Side-chain swaps in a minibinder against a DUF4019 protein

The target is a DUF4019 domain-containing protein from Pseudomonadota.

Target sequence: MREIAALLLLLASTAASAQAYDGIPDRFFAFVARGQTEEAIDYLYSTNPWVDPKGDAVKNLKGELAKLNGLVGKYLFHELVVDQKAGARYAHLIYVVGYERQPLRFELKVYRPGEKWRLHGVSFDARLTEDVDKLANGRIAK

Starting binder: SEIIDIFEEVAKRVGFDEDFIEFLKKKFKKQLKKRSKEEIRKAREFLEKLLEAVKESSGGSRLYYSLLKSFAEQFGMINYNQ

The two are predicted to dock like this:
């Protein structure tokens, strides 16, 4: 009886893959992986009606993302390394995004005020060493 | 242009502190004596591309600042211990 219940709980975890914040990160990185960097940023901001898609901030992000292939080589992979939730409706997602020359840190902030998730913020930089140092030191410092 | 001059121009444009730039230039000179011709060629290519990207930007780029800092770390210009 108890072993069957435990097995059924394990099997019940075969739910659909649609739970990753309405597919926002997966679709964004699909554009990035194809070299469609302008479309990647346009997609993110299409989820948030409160942000001007023609504003200077969006334009700057497009320019920066477009320059990455020349600066650090081609995209190779991405991996989620932090999913920091604040309740059920807000999260900070930090990715290691592998490029030929070096990895980068991408952060997606996502918010669900009603039924759908939307982009709250996006940033990318080369500060992975700082983040990894904090985690390693936190484990040592106890 | 000398590779160190390229580094300095990028550093100024991305907003490194002037005293920090002078410290890094001294470390860069020391590292250049240790590095192979191929390593120096790749470093110059990166710095030239970064300078071009920074010149095309409106300034205040967190990305370009962090890329230059990452370059300095990888090229031995910044010690890991703070």
């Amino acid at each position: 009886m108890r072993e069957i219940a435990a097995l059924l709980l394990l099997l019940a975890s075969t739910a659909a893959s649609a739970q990753a914040y309405d597919g926002i990160p997966d679709r964004f990185f699909a554009f990035v992986a194809r070299g469609q960097t302008e479309e990647a940023i346009d997609y993110l901001y299409s989820t948030n009606p409160w942000v001007d898609p023609k504003g200077d901030a969006v334009k700057n992000l497009k320019g920066e993302l477009a320059k990455l292939n020349g600066l650090v080589g081609k995209y190779l992979f991405h991996e989620l390394v932090v999913d920091q939730k604040a309740g059920a409706r807000y999260a900070h997602l930090i990715y290691v995004v592998g490029y030929e020359r070096q990895p980068l840190r991408f952060e997606l902030k996502v918010y669900r005020p009603g039924e759908k998730w939307r982009l709250h913020g996006v940033s990318f930089d080369a500060r992975l060493t700082e983040d990894v140092d904090k985690l390693a030191n936190g484990r040592i410092a106890k | 242009s000398e590779i160190i001059d390229i580094f300095e121009e990028v550093a100024k444009r991305v907003g490194f502190d002037e005293d920090f730039i002078e410290f890094l230039k001294k470390k860069f000179k020391k590292q250049l004596k240790k590095r192979s011709k191929e390593e120096i060629r790749k470093a110059r290519e990166f710095l030239e591309k970064l300078l071009e990207a920074v010149k095309e930007s409106s300034g205040g780029s967190r990305l370009y600042y962090s890329l230059l800092k990452s370059f300095a770390e990888q090229f031995g210009m910044i010690n890991y211990n703070q």

All structures and effects described here came from computational prediction, and none was confirmed by experiment.

1. Against the target, the binder's R62K variant was predicted to perform on par with the starting design, which remained the incumbent. R62, in helix 4, had formed a salt bridge with target D125 but also sat near the like charges of target R105 and R127. Lysine escaped those neighbours while only grazing D125, so lost attraction and relieved repulsion may have cancelled out.

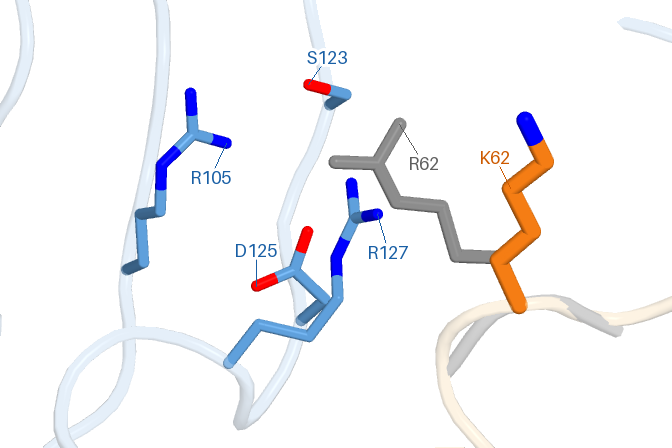
R62K beside target R105, D125 and R127, with the old side chain in gray, the new one in orange and target residues in blue. These views use one predicted model apiece and draw its polar contacts as dashes; the discussion ignores those that don't recur across predictions.

2. E73I appeared to improve predicted binding, and this variant became the incumbent. The helix 4 glutamate had hardly reached target T129, whereas isoleucine packed against target E130, as binder K69 now did too. Removing a negative charge near an acidic residue probably helped, along with giving that residue's carbon chain a nonpolar surface to rest on.

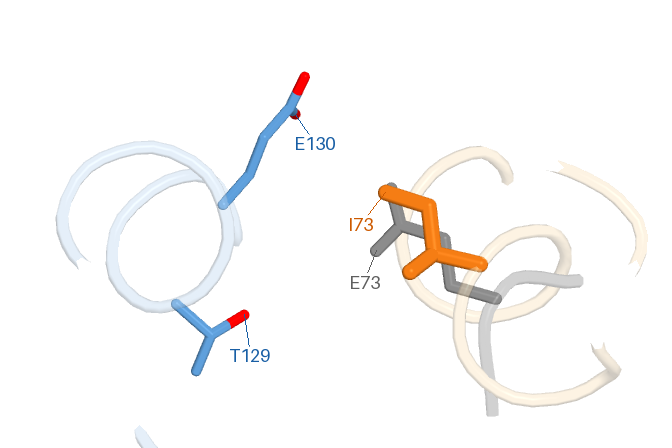
E73I with target T129 and E130.

3. The F20E+R62K variant's predicted affinity was about the same as the incumbent's, and neither swap was kept. Binder position 20, in helix 2, made no lasting contact with the target as either residue. In the incumbent, R62 formed salt bridges with target E107 and D125, still close to R105 and R127. Lysine again gave up both the attraction and the repulsion.

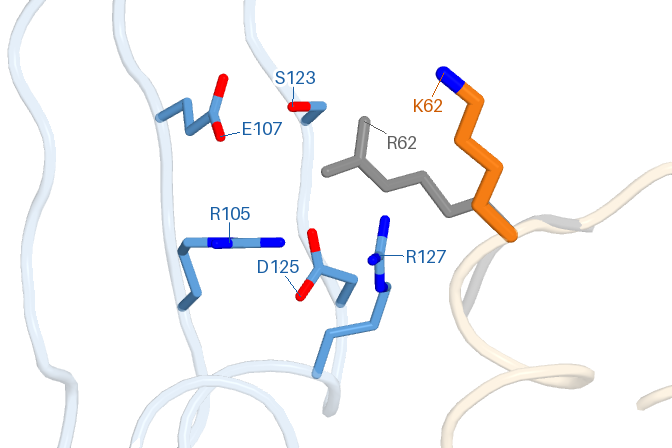
R62K with target R105, E107, D125 and R127.

4. The A53P variant was predicted to perform worse against the target than the incumbent and was dropped. Proline packed against target K67 just as alanine had, but binder S58 lost its hydrogen bond to target N60, and binder K69 its packing on target E130. Proline cannot donate a backbone hydrogen bond, so it may have distorted helix 3 and shifted the following loop.

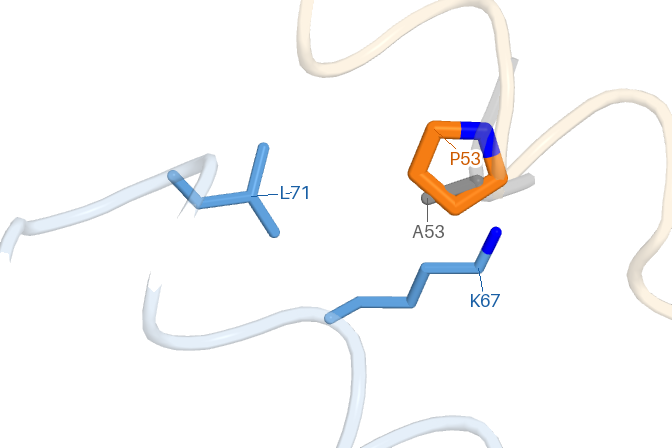
A53P with target K67 and L71.

5. R62K+K69R appeared to strengthen binding in the model, and both swaps entered the incumbent. This time K62 held the salt bridge to target D125, without arginine's like-charge neighbours. R69 preserved the packing and salt bridge with target E130 and no longer sat close to the positive target K134. Binder S66 also gained packing on target R127, and binder Y80 a hydrogen bond to target N137. Since R62K had been neutral before, K69R or the pairing may have mattered, but K69R was never tested alone.

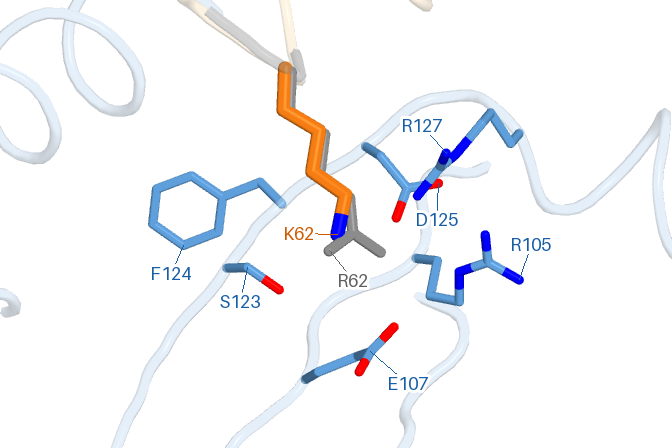
R62K with target R105, E107, D125 and R127.

6. The S70F variant's computed affinity was essentially unchanged, so the incumbent kept serine. That helix 4 serine had hydrogen-bonded to target Q102, while phenylalanine packed against Q102 and T129. The hydrogen bonds from binder Q74 to target Q102 and from binder Y80 to target N137 also disappeared. The extra packing seems only to have offset the lost polar contacts.

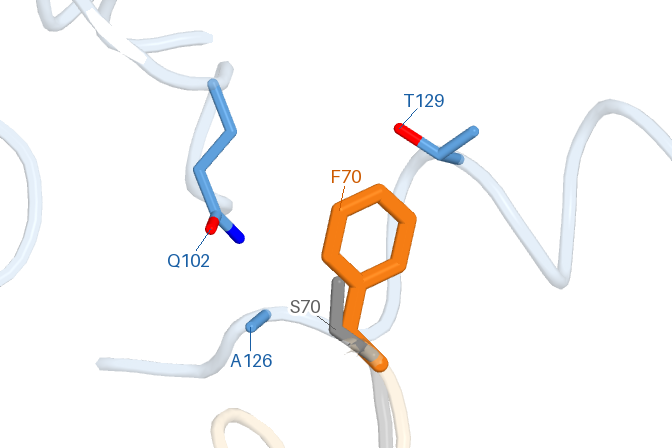
S70F with target Q102, A126 and T129.

7. Against the target, Y80L was expected to do about as well as the incumbent, and it was not adopted. The tyrosine, in the binder's C-terminal loop, had lain across target E130, D133 and N137, hydrogen-bonding to the last. Leucine reached only E130. Elsewhere, binder K49 gained packing on target G70 and binder R69 lost its packing on E130. The tyrosine's broad contact apparently contributed little overall.

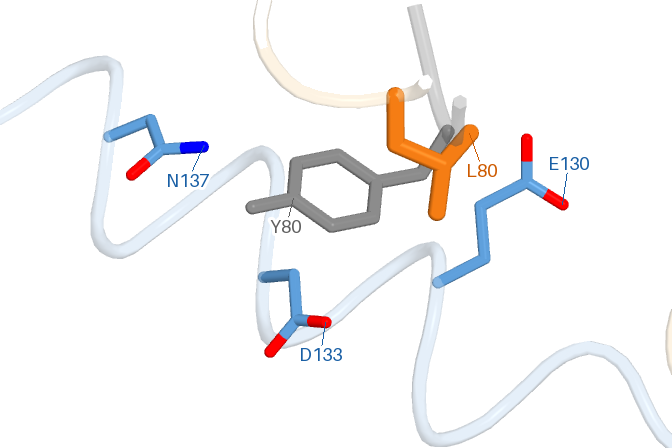
Y80L with target E130, D133 and N137.

8. I73Y appeared to have no real effect on predicted binding, and isoleucine stayed. Tyrosine still packed on target E130 and extended to target D133, adding a hydrogen bond. Binder R69 and S70 picked up packing on target R127 and A126 respectively, but binder R69 and Y80 stopped packing on E130, and Y80 lost its bond to target N137. The larger ring seemed to redistribute contacts without a net gain.

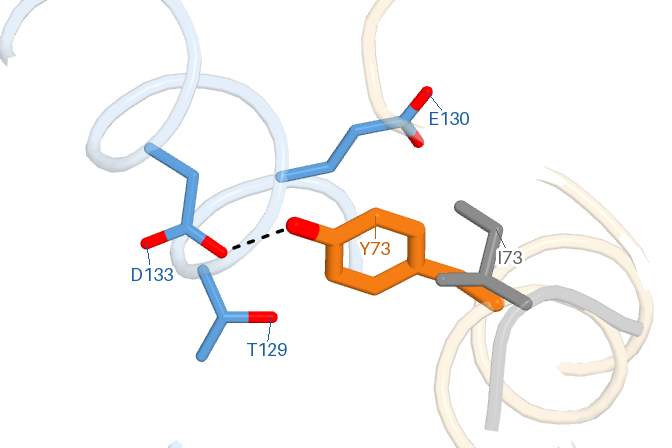
I73Y with target T129, E130 and D133.

9. The K49R+L50Y variant's modelled affinity decreased, and both helix 3 swaps were discarded. K49 had only brushed target G70 and L71, whereas arginine hydrogen-bonded to the G70 backbone. Tyrosine packed on L71 as leucine had. Binder L67 gained contact with target L71 and V72, but binder Y64 came off L71 and binder R69 lost its packing on target E130. Added bulk may have disturbed the fit around L71, though neither swap could be blamed individually.

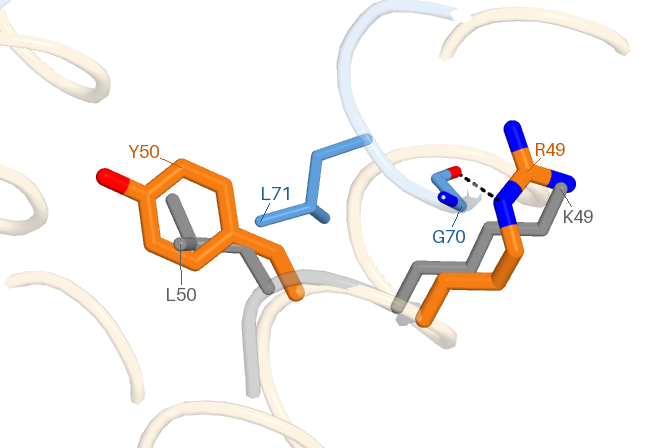
K49R+L50Y with target G70 and L71.

10. The L67M+Y80F variant was predicted to fare worse against the target, leaving the incumbent in place. Binder L67, in helix 4, had packed on target A126. Methionine instead contacted target L71 and L104, and binder Y64 again lost L71. Phenylalanine, lacking the hydroxyl that had bonded to target N137, lay against target D133 and K134. Given the tolerance for leucine at 80, methionine was the likelier culprit, but the pair did not establish that.

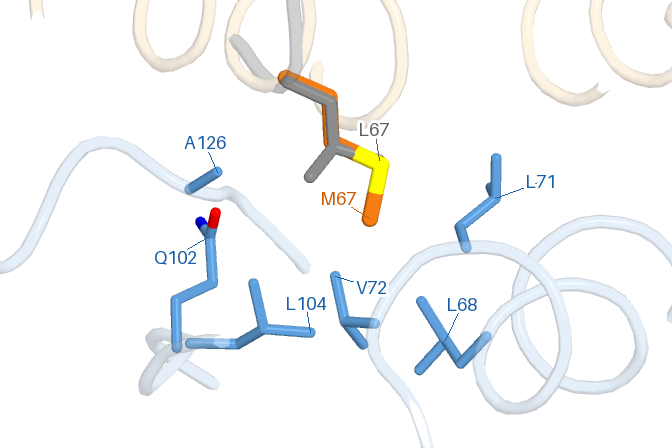
L67M with target L71, V72, L104 and A126.

11. A53W+L67D appeared to impair predicted binding severely and was rejected. No reliable bound arrangement emerged, so there were no new contacts to interpret. In the incumbent, binder A53 fitted against target K67 and binder L67 against target A126. Tryptophan could have crowded the first site, and aspartate could have put a poorly solvated charge into the second. Either might have been enough.

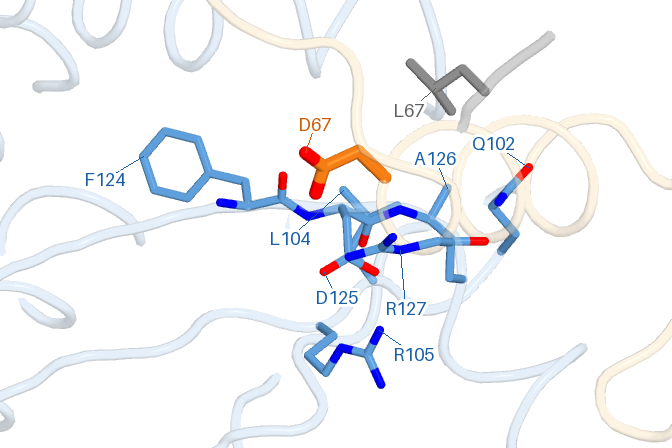
L67D overlaid on the earlier design's pose, with target L104, F124 and A126.

12. The A53E variant's predicted affinity fell, so alanine was retained. Glutamate did form a salt bridge with target K67 and packed on K67 and L71, while binder Q74 gained a hydrogen bond to target R101. However, binder S58, Y64 and S66 lost their respective contacts with target N60, E64 and R127. The longer side chain may have nudged the binder out of position, costing more than the salt bridge returned.

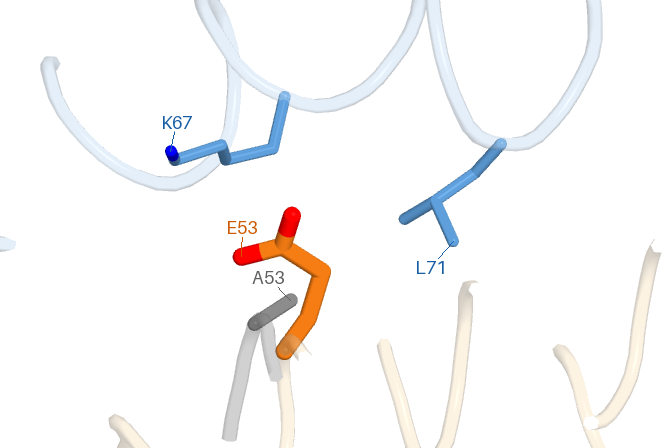
A53E with target K67 and L71.

13. Against the target, L63V+S66L was predicted to perform far worse than the incumbent, and it was set aside. The model could not place this variant with confidence. Binder L63 had nestled among target E64, L68, F124 and D125, while binder S66 had hydrogen-bonded to the target's A126 backbone and packed on A126 and R127. Valine has less reach, and leucine at 66 adds bulk without a hydroxyl. Both plausibly hurt the seating of helix 4, but their effects were not separated.

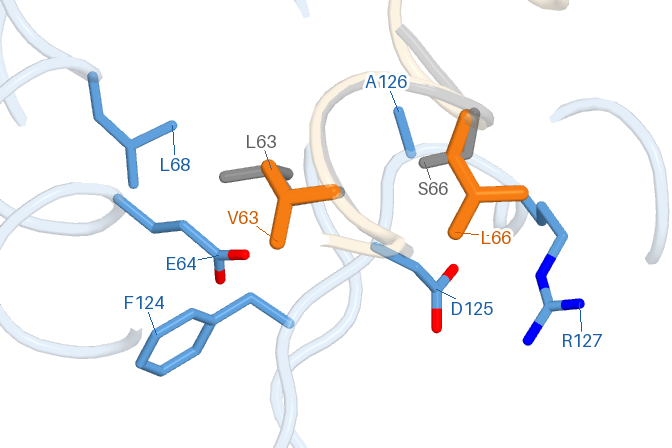
L63V+S66L overlaid on the earlier design's pose, with target E64, L68, F124, D125, A126 and R127.

14. Y80S appeared to leave computed binding much as it was, and the incumbent kept tyrosine. Serine touched only target E130, giving up D133 and N137. Together with the leucine result, this suggested that the binder's tail did not depend on an aromatic ring or its hydrogen bond.

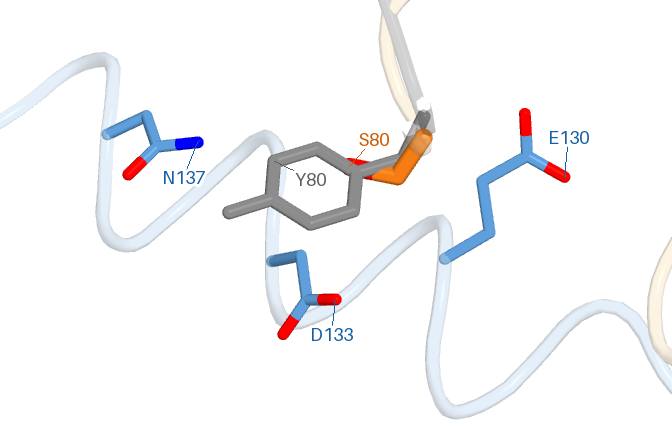
Y80S with target E130, D133 and N137.

15. The S57H variant's predicted affinity increased, making it the incumbent. Serine, in the loop between helices 3 and 4, had made no consistent target contact. Histidine packed on target N60 and E64 and hydrogen-bonded to E64. Binder S58 now bonded to N60 through its backbone instead of its side chain, and binder K49 packed on target G70. The gain probably came from a polar ring long enough to engage the target helix from a previously idle position.

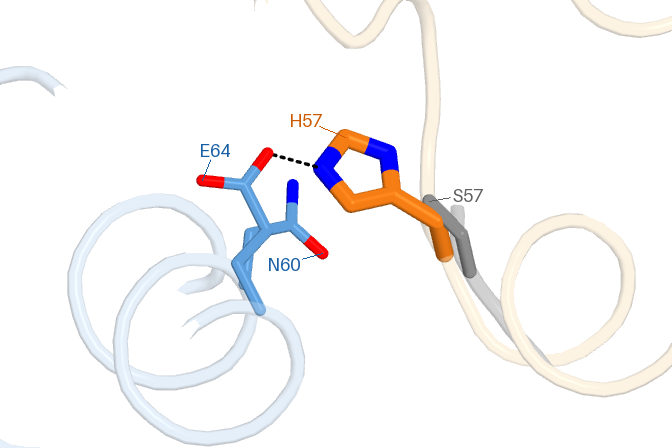
S57H with target N60 and E64.

16. Against the target, the S58K variant was predicted to match the incumbent, and it was not carried forward. Serine and lysine made the same hydrogen bond to target N60 through the binder's backbone, which likely explained why the side chain made so little difference.

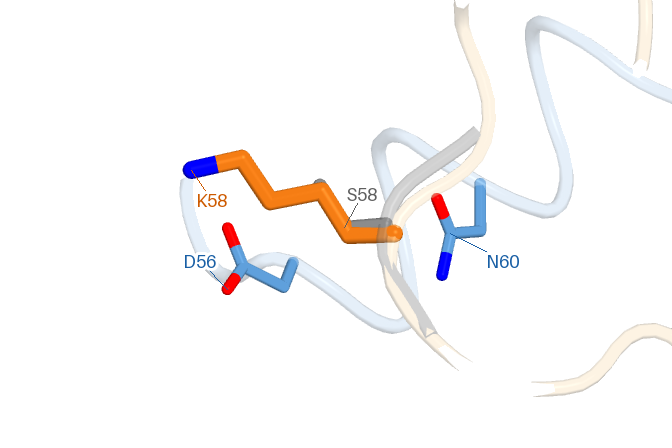
S58K with target D56 and N60.

The best design overall carried S57H+R62K+K69R+E73I. It had a confidently modelled interface and was predicted to bind far better than the starting design.

Final binder: SEIIDIFEEVAKRVGFDEDFIEFLKKKFKKQLKKRSKEEIRKAREFLEKLLEAVKEHSGGSKLYYSLLRSFAIQFGMINYNQ

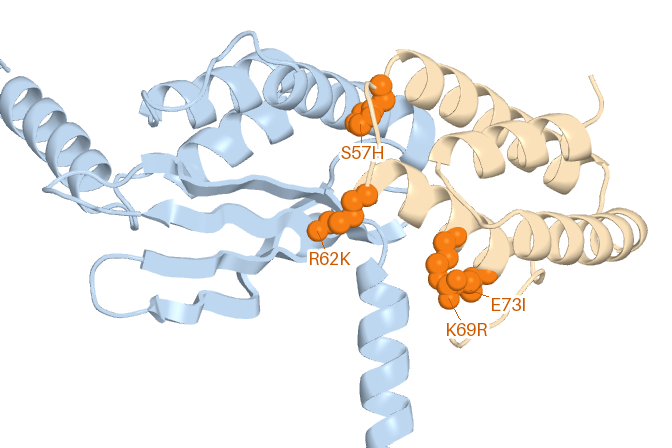
The whole final complex, with the target in pale blue, the binder in pale orange and the side chains that differ from the start as orange spheres.

For this target, the predictions favored a snug nonpolar centre, with binder F46, L50 and Y64 on target L71, binder L63 against target L68 and F124, and binder L67 on target A126. They also favored keeping a small alanine at binder 53 and a serine at 66 that could bond to the target backbone. Support for L50, L63, S66 and L67 came only from their contacts and from paired swaps.

Around that centre, the favored design placed a hydrogen-bonding histidine at 57 against target N60 and E64, and an uncharged side chain at 73, isoleucine or tyrosine, on target E130. Positive residues at 62 and 69 paired with target D125 and E130 while avoiding nearby like charges. Binder E56 with target K67, S61 with target E64, and Q74 with target Q102 supplied further polar contacts, though these were never varied. Binder positions 58, 70 and 80 tolerated quite different side chains.

The predictions argued against proline or longer residues at 53 and an acid at 73 and, less certainly, against enlarging 49, 50 or 66, shortening 63, or replacing the leucine at 67. A new salt bridge or hydrogen bond did not guarantee a predicted gain when existing contacts were lost along the way.